# Side-chain requirements of a minibinder against a thioesterase superfamily protein

A histidine sits in a loop of the target, a thioesterase superfamily protein, at a site that also takes in a helix and several strands. The variants of a 92-residue minibinder described here are each ranked against the parent, the best design up to that step. All structures and outcomes are model predictions, and experiments might show otherwise.

Target sequence: MEMELITTYICKDFDIGIHNNMFGGKLMSLIDDAAGSFASQICDSPNMVTIKVDELVFKKAVKSGSILKVYGKVLRFGNSSIEMYMEIRKHNVYTGNQDLVTHTNMTFVRIDEEGKSLPIAEYIKKRHAVRIEKYGKALLLPTEEGFSAE

Starting binder sequence: LGFAGFLGRKTAVDEAKRYMSENESELLDEMYILIEPPRVRTDGDIVTATVDVTISVRDGDTTTTYRIRVVVIVNERTGEVIITVSSSVSIS

Predicted structure:
């Protein structure tokens, strides 16, 4: 799946507990902040709030000094919402290999100053349709052996 | 999704983030977060949305599970809103 790099982060000594593992709350904040900035930039609105996070599982220890990369993919627009697939990867600077730390789907909603939902403008949805169509087709298509031209 | 359900989801996400920040002194071997879809009940002008959150943190053989329940009650006639948040922790 082709993903867009949103941000990088270096895990610091103040991000880890007594067992030298990054706190889960710091990881959740990292992915939520990254997703929020991505949603805001796509929707041209500083007022995007998280309303849904699918199950989020962290199974990879992150040590101080680890380089984290947060990737996102736009899945779909609703009337007032944007749904995205998100990954945090740990990057090995010596090999270039990346390990998946966590992934989830997240939904953001555009709101007004009073916290009520506002529609995402249709021209914004049209502007970014290529992000969805390209990645959506790749997600839905089988391997080259199973793919047929249509 | 009505206003009560929307507000319930938003509040649940905010509470999950707050809980993780306040309770992150425990070591992370494995962690998961589940925010369940809102359950909405309407009785006349009163709309009630309940959203349950489960946060599990495993450290070796010990799992600490935080359960958060957000209840949003909206009086659609008056516009009054009541939000309650309750939580529990269990260790296994």
């Amino acid at each position: 799946m082709e993903m867009e790099l949103i941000t990088t982060y270096i895990c610091k000594d103040f991000d880890i507990g007594i067992h030298n593992n990054m706190f889960g709350g710091k990881l959740m904040s990292l992915i939520d902040d990254a997703a929020g900035s991505f949603a805001s930039q796509i929707c041209d609105s500083p007022n995007m709030v998280t309303i849904k996070v699918d199950e989020l599982v962290f199974k990879k220890a992150v040590k101080s000094g680890s380089i984290l990369k947060v990737y996102g993919k736009v899945l779909r627009f609703g009337n007032s919402s944007i749904e995205m697939y998100m990954e945090i990867r740990k990057h090995n600077v010596y090999t270039g290999n990346q390990d998946l730390v966590t992934h989830t789907n997240m939904t953001f909603v555009r709101i007004d100053e009073e916290g009520k939902s506002l529609p995402i403008a249709e021209y914004i949805k049209k502007r970014h349709a290529v992000r969805i169509e390209k990645y959506g087709k790749a997600l839905l298509l089988p391997t080259e052996e199973g793919f047929s031209a249509e | 999704l009505g206003f009560a359900g929307f507000l319930g989801r938003k509040t649940a996400v905010d509470e999950a983030k707050r809980y993780m920040s306040e309770n992150e002194s425990e070591l992370l071997d494995e962690m998961y977060i589940l925010i369940e879809p809102p359950r909405v009940r309407t009785d006349g002008d009163i709309v009630t949305a309940t959203v349950d959150v489960t946060i599990s943190v495993r450290d070796g053989d010990t799992t600490t599970t935080y359960r958060i329940r957000v209840v949003v009650i909206v009086n659609e006639r008056t516009g009054e809103v009541i939000i309650t948040v309750s939580s529990s922790v269990s260790i296994s």

Substitutions always refer to the binder.

## 1. E26P

The loop substitution E26P is computed to be strongly unfavorable. The glutamate only grazes target F23 in the starting model, yet the proline variant cannot be placed reliably on the target. So slight a contact does not explain the loss, although proline may distort the loop by restricting its backbone.

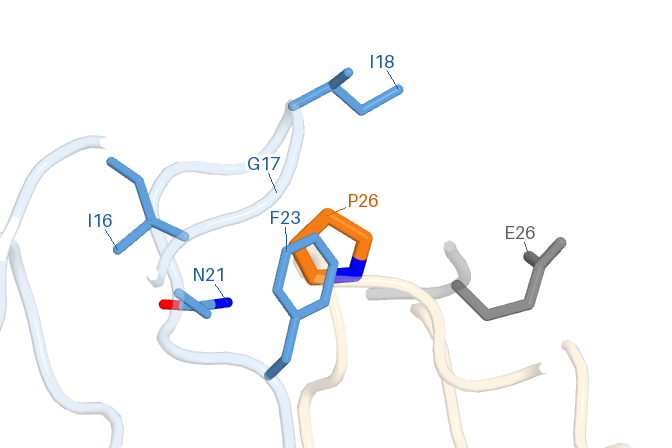
E26P laid onto the parent's pose, with the old side chain gray, the new one orange and target residues, including N21 and F23, blue. In every panel, a dashed line is a polar contact in that particular model; the text follows the consensus of the predictions, so the two can differ.

## 2. Y32R

In the first strand, Y32R is computed to be favorable and gives the new parent. Arginine keeps the tyrosine's packing against target E55 and V57 and adds a salt bridge to E55, despite the like charge of target K59 nearby. Contacts along the binder's first helix also shift, so the bridge is only one possible cause.

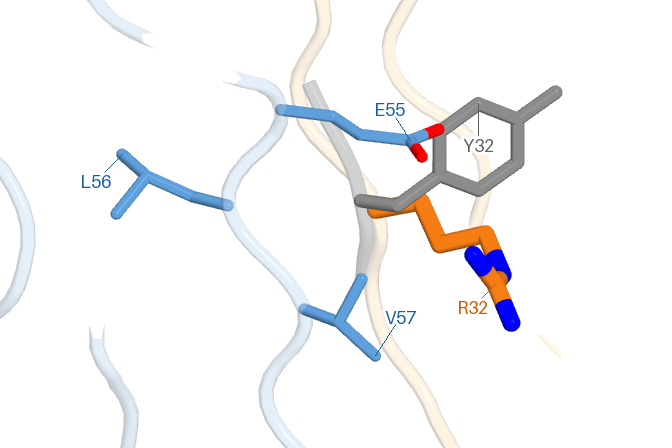
Y32R beside target E55, L56 and V57.

## 3. L27F

L27F, in the loop, is computed to be neutral, and leucine stays. Both side chains rest against target F58, K60 and A61. The ring also reaches target G24 and L27, but a backbone hydrogen bond to target M22 disappears, perhaps cancelling the benefit.

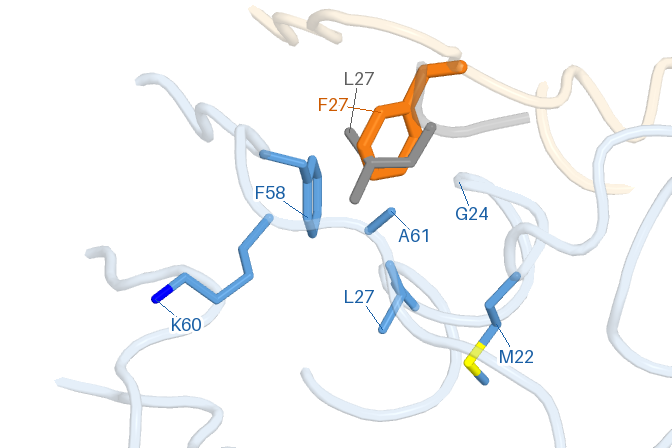
L27F among target M22, G24, L27, F58, K60 and A61.

## 4. E26D

Shortening the loop's acid through E26D is computed to be unfavorable. In the current parent, the glutamate hydrogen-bonds to the target backbone at I18, H19 and N21, and to the H19 side chain. Aspartate trades the I18 bond for one to target N20, while binder S25 and L27 lose contacts. The shorter side chain may pull its own loop out of position.

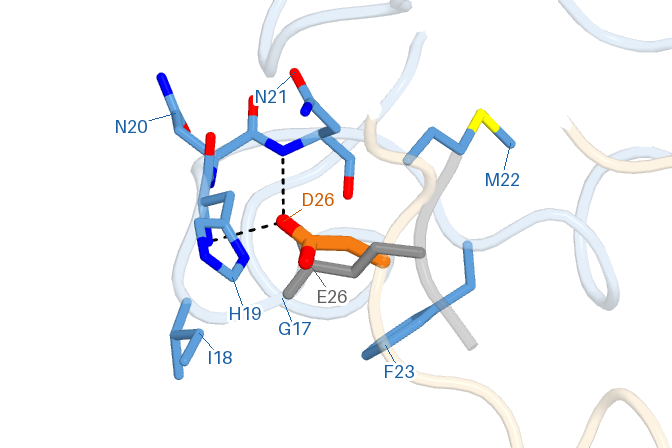
E26D against the target loop from G17 to F23.

## 5. S21N

S21N, in the first helix, is computed to be favorable and is carried forward. Serine scarcely reaches target G25, whereas asparagine lies against it. The longer side chain plausibly fills space left open by the glycine.

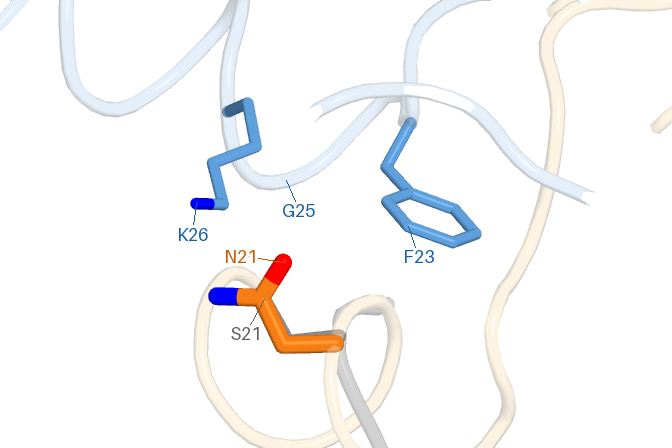
S21N near target F23, G25 and K26.

## 6. S25I

The loop substitution S25I is computed to be strongly favorable and joins the parent. Either residue makes the same backbone hydrogen bond to target G24, and no contact is gained, so the contacts leave the improvement unexplained. A β-branched side chain might steady the loop's conformation.

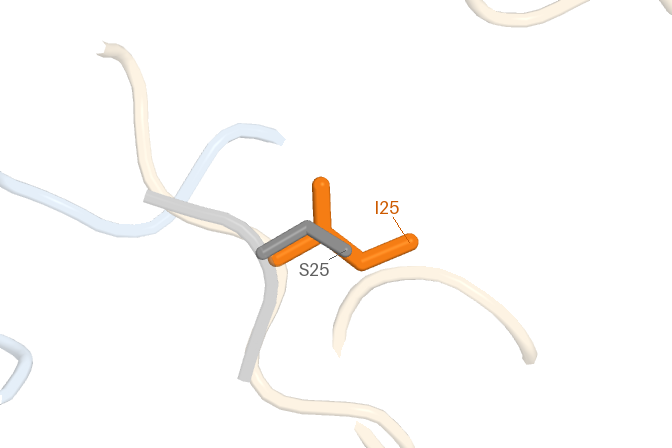
S25I, with no target residue close enough to be drawn.

## 7. K10Q/K17N

Together, the helix substitutions K10Q/K17N are computed to be unfavorable. Glutamine adds a hydrogen bond to the backbone of target T50, which the lysine only brushes. Asparagine at 17 still touches target M28, but loses S29 and the salt bridge to D32. The lost charge pair is a plausible cause, though the two effects are not separated.

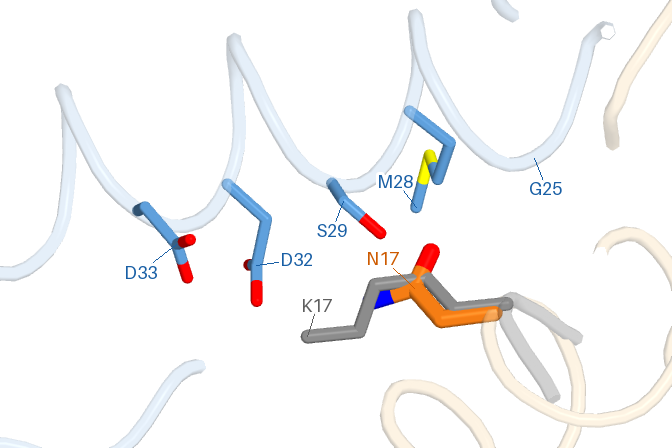
K17N facing target M28, S29 and D32.

## 8. E24T

E24T makes no appreciable computed difference and is not retained. Glutamate and threonine both lean on target F23 from the binder loop, suggesting that this contact does not need a negative charge.

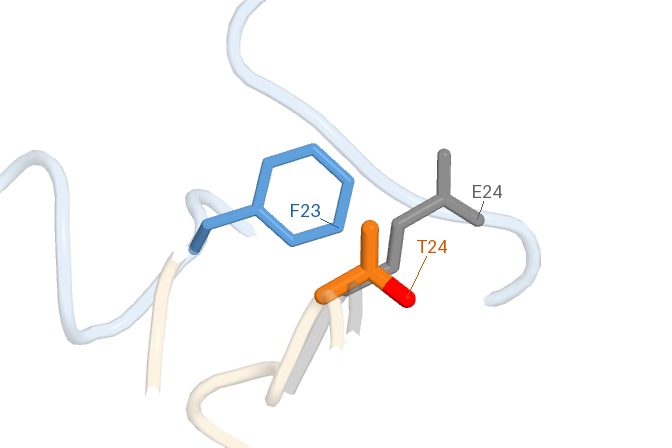
E24T beside target F23.

## 9. K17Y

Placing an aromatic ring in the helix with K17Y is computed to be strongly unfavorable. Tyrosine preserves contact with target M28 and S29, but replaces the D32 salt bridge with a hydrogen bond. Farther along the helix, binder F6 loses target I51 and V109, and binder R9 stops packing against I51. Both lost charge and a displaced helix may contribute.

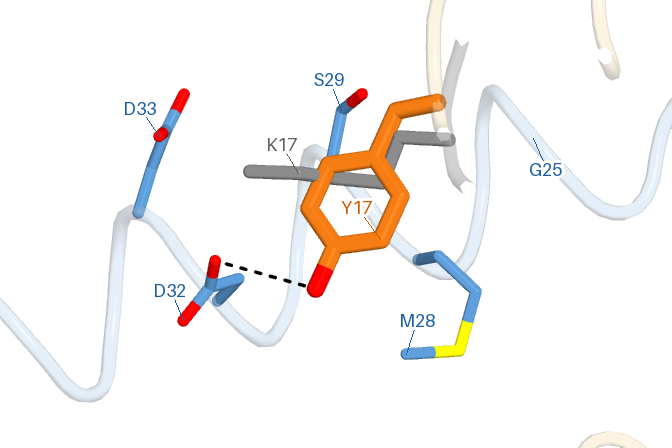
K17Y facing target M28, S29 and D32.

## 10. E26N

E26N is computed to be strongly unfavorable. Asparagine retains only the contact with target F23, giving up all the glutamate's hydrogen bonds to that loop, and binder L27 loses its backbone bond to target M22. Read alongside the milder loss with aspartate, this suggests that both charge and reach matter.

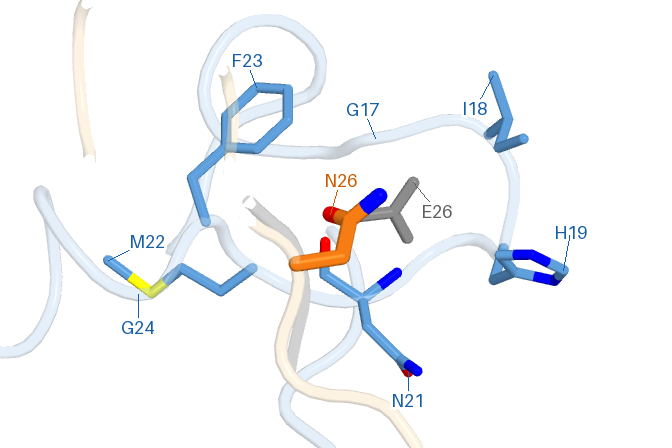
E26N against the target loop from G17 to G24.

## 11. R32A

Truncation of the strand residue by R32A is computed to be neutral, so arginine remains. Alanine loses the salt bridge to target E55 and hardly meets E55 or V57. The bridge therefore seems dispensable in this parent, and the gain in step 2 may owe more to removing tyrosine.

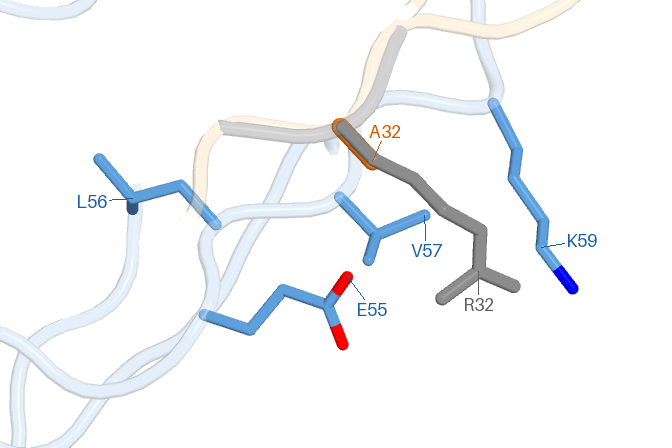
R32A beside target E55, L56, V57 and K59.

## 12. E24K/I25V

The loop pair E24K/I25V is computed to be level with the parent, which is kept. Lysine still contacts target F23, and valine preserves the backbone bond to target G24. Barring compensation between them, position 24 appears to tolerate charge reversal and position 25 a smaller β-branched residue.

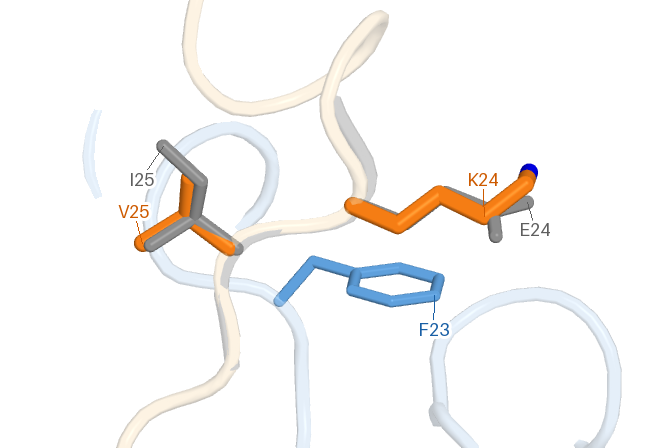
E24K/I25V with target F23.

## 13. R9F/E24Q

R9F/E24Q is computed to be favorable, and both substitutions enter the parent. In the helix, arginine touches target I51 and hydrogen-bonds to its backbone, whereas phenylalanine spreads across T50, I51, K52 and V53. Glutamine keeps the loop's contact with target F23, and binder L27 regains target A61. A broad ring covering the strand is a reasonable explanation, but neither substitution is tested alone.

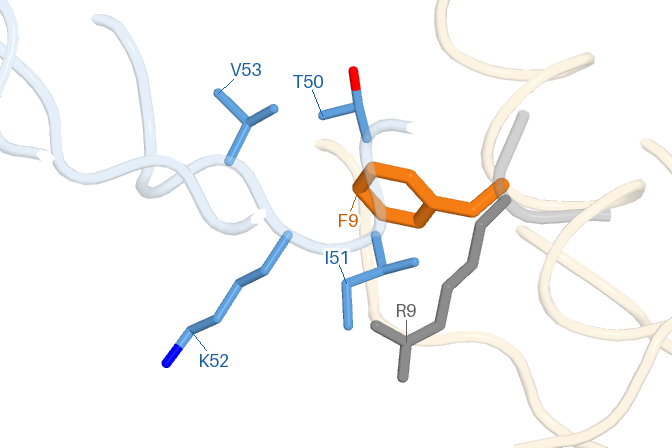
R9F over target T50, I51, K52 and V53.

## 14. M20Q

In the helix, M20Q is computed to be neutral and is left out. Methionine rests on target G24, G25 and M28. Glutamine gives up M28 but hydrogen-bonds to the G25 backbone, apparently an even exchange of nonpolar packing for a polar bond.

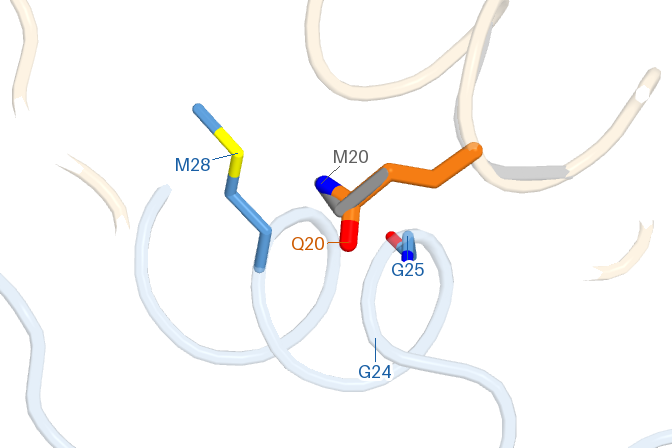
M20Q near target G24, G25 and M28.

## 15. E26Y/I33M

The combination E26Y/I33M is computed to be strongly unfavorable. Tyrosine still hydrogen-bonds to the side chain of target H19, but loses the bonds to the surrounding backbone. In the strand, methionine keeps the backbone pairing with target L56 while losing contact with F58. Earlier results at position 26 point toward the tyrosine, without excluding a cost from methionine.

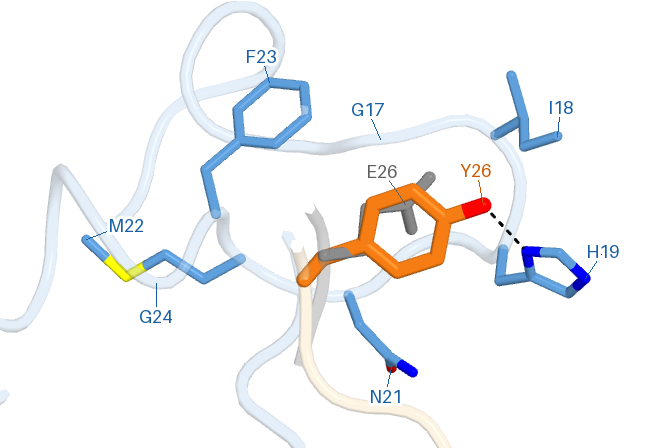
E26Y against target G17, I18, H19, N21 and F23.

## 16. N21F/L27F

Introducing two rings with N21F/L27F is computed to be unfavorable. Binder N21, which in this parent touches target G25 and hydrogen-bonds to the K26 backbone, gives way to a residue with no persistent contact. Binder F27 again lacks the bond to target M22. Since L27F alone is neutral in an earlier parent, N21F is the likelier cause.

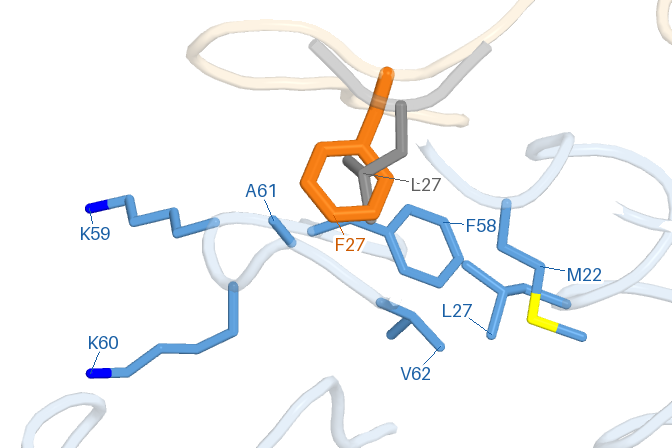
L27F among target M22, L27 and F58 to V62.

## 17. L34S

L34S, in the strand, is computed to be neutral, leaving the parent unchanged. Leucine lies against target E55 and serine only skims it, so this packing seems to contribute little.

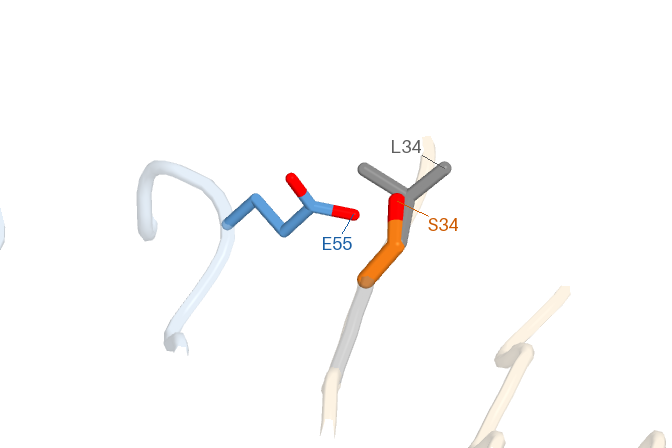
L34S beside target E55.

## The resulting design and the target's preferences

The best design overall carries R9F/S21N/E24Q/S25I/Y32R. It is computed to be far more favorable than the start, and its interface is predicted with confidence.

Final binder sequence: LGFAGFLGFKTAVDEAKRYMNENQIELLDEMRILIEPPRVRTDGDIVTATVDVTISVRDGDTTTTYRIRVVVIVNERTGEVIITVSSSVSIS

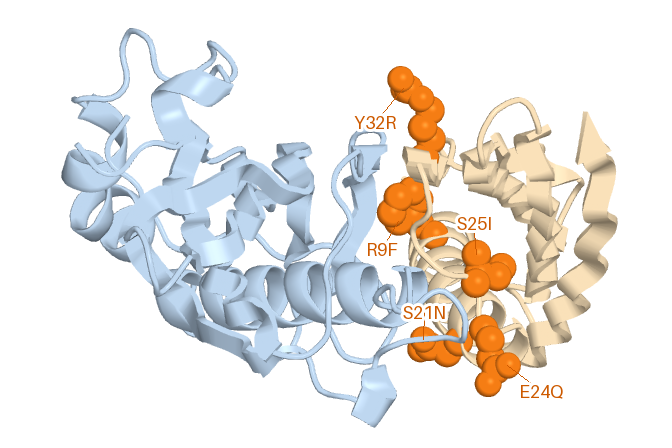
The whole final complex, with the target pale blue, the binder pale orange and side chains that differ from the start as orange spheres.

The predictions most clearly favor glutamate at binder position 26, where its carboxylate reaches target H19 and the neighboring backbone. Beside it, they favor a β-branched hydrophobic residue at 25 and accept leucine or phenylalanine at 27. In the helix, they favor lysine at 17 opposite target D32 and asparagine at 21 against target G25 and K26. Phenylalanines at 6 and 9 cover the surface around target I51, although the first is never varied and the second is tested only with E24Q. Binder M31 and I33 pair through their backbones with target F58 and L56.

Positions 20, 24 and 34 tolerate the alternatives tried, and position 32 accepts alanine about as well as arginine, which outranks tyrosine. The predictions argue against shortening or neutralizing the acid at 26, giving up the positive charge at 17 and, less certainly, placing a bulky ring at 21.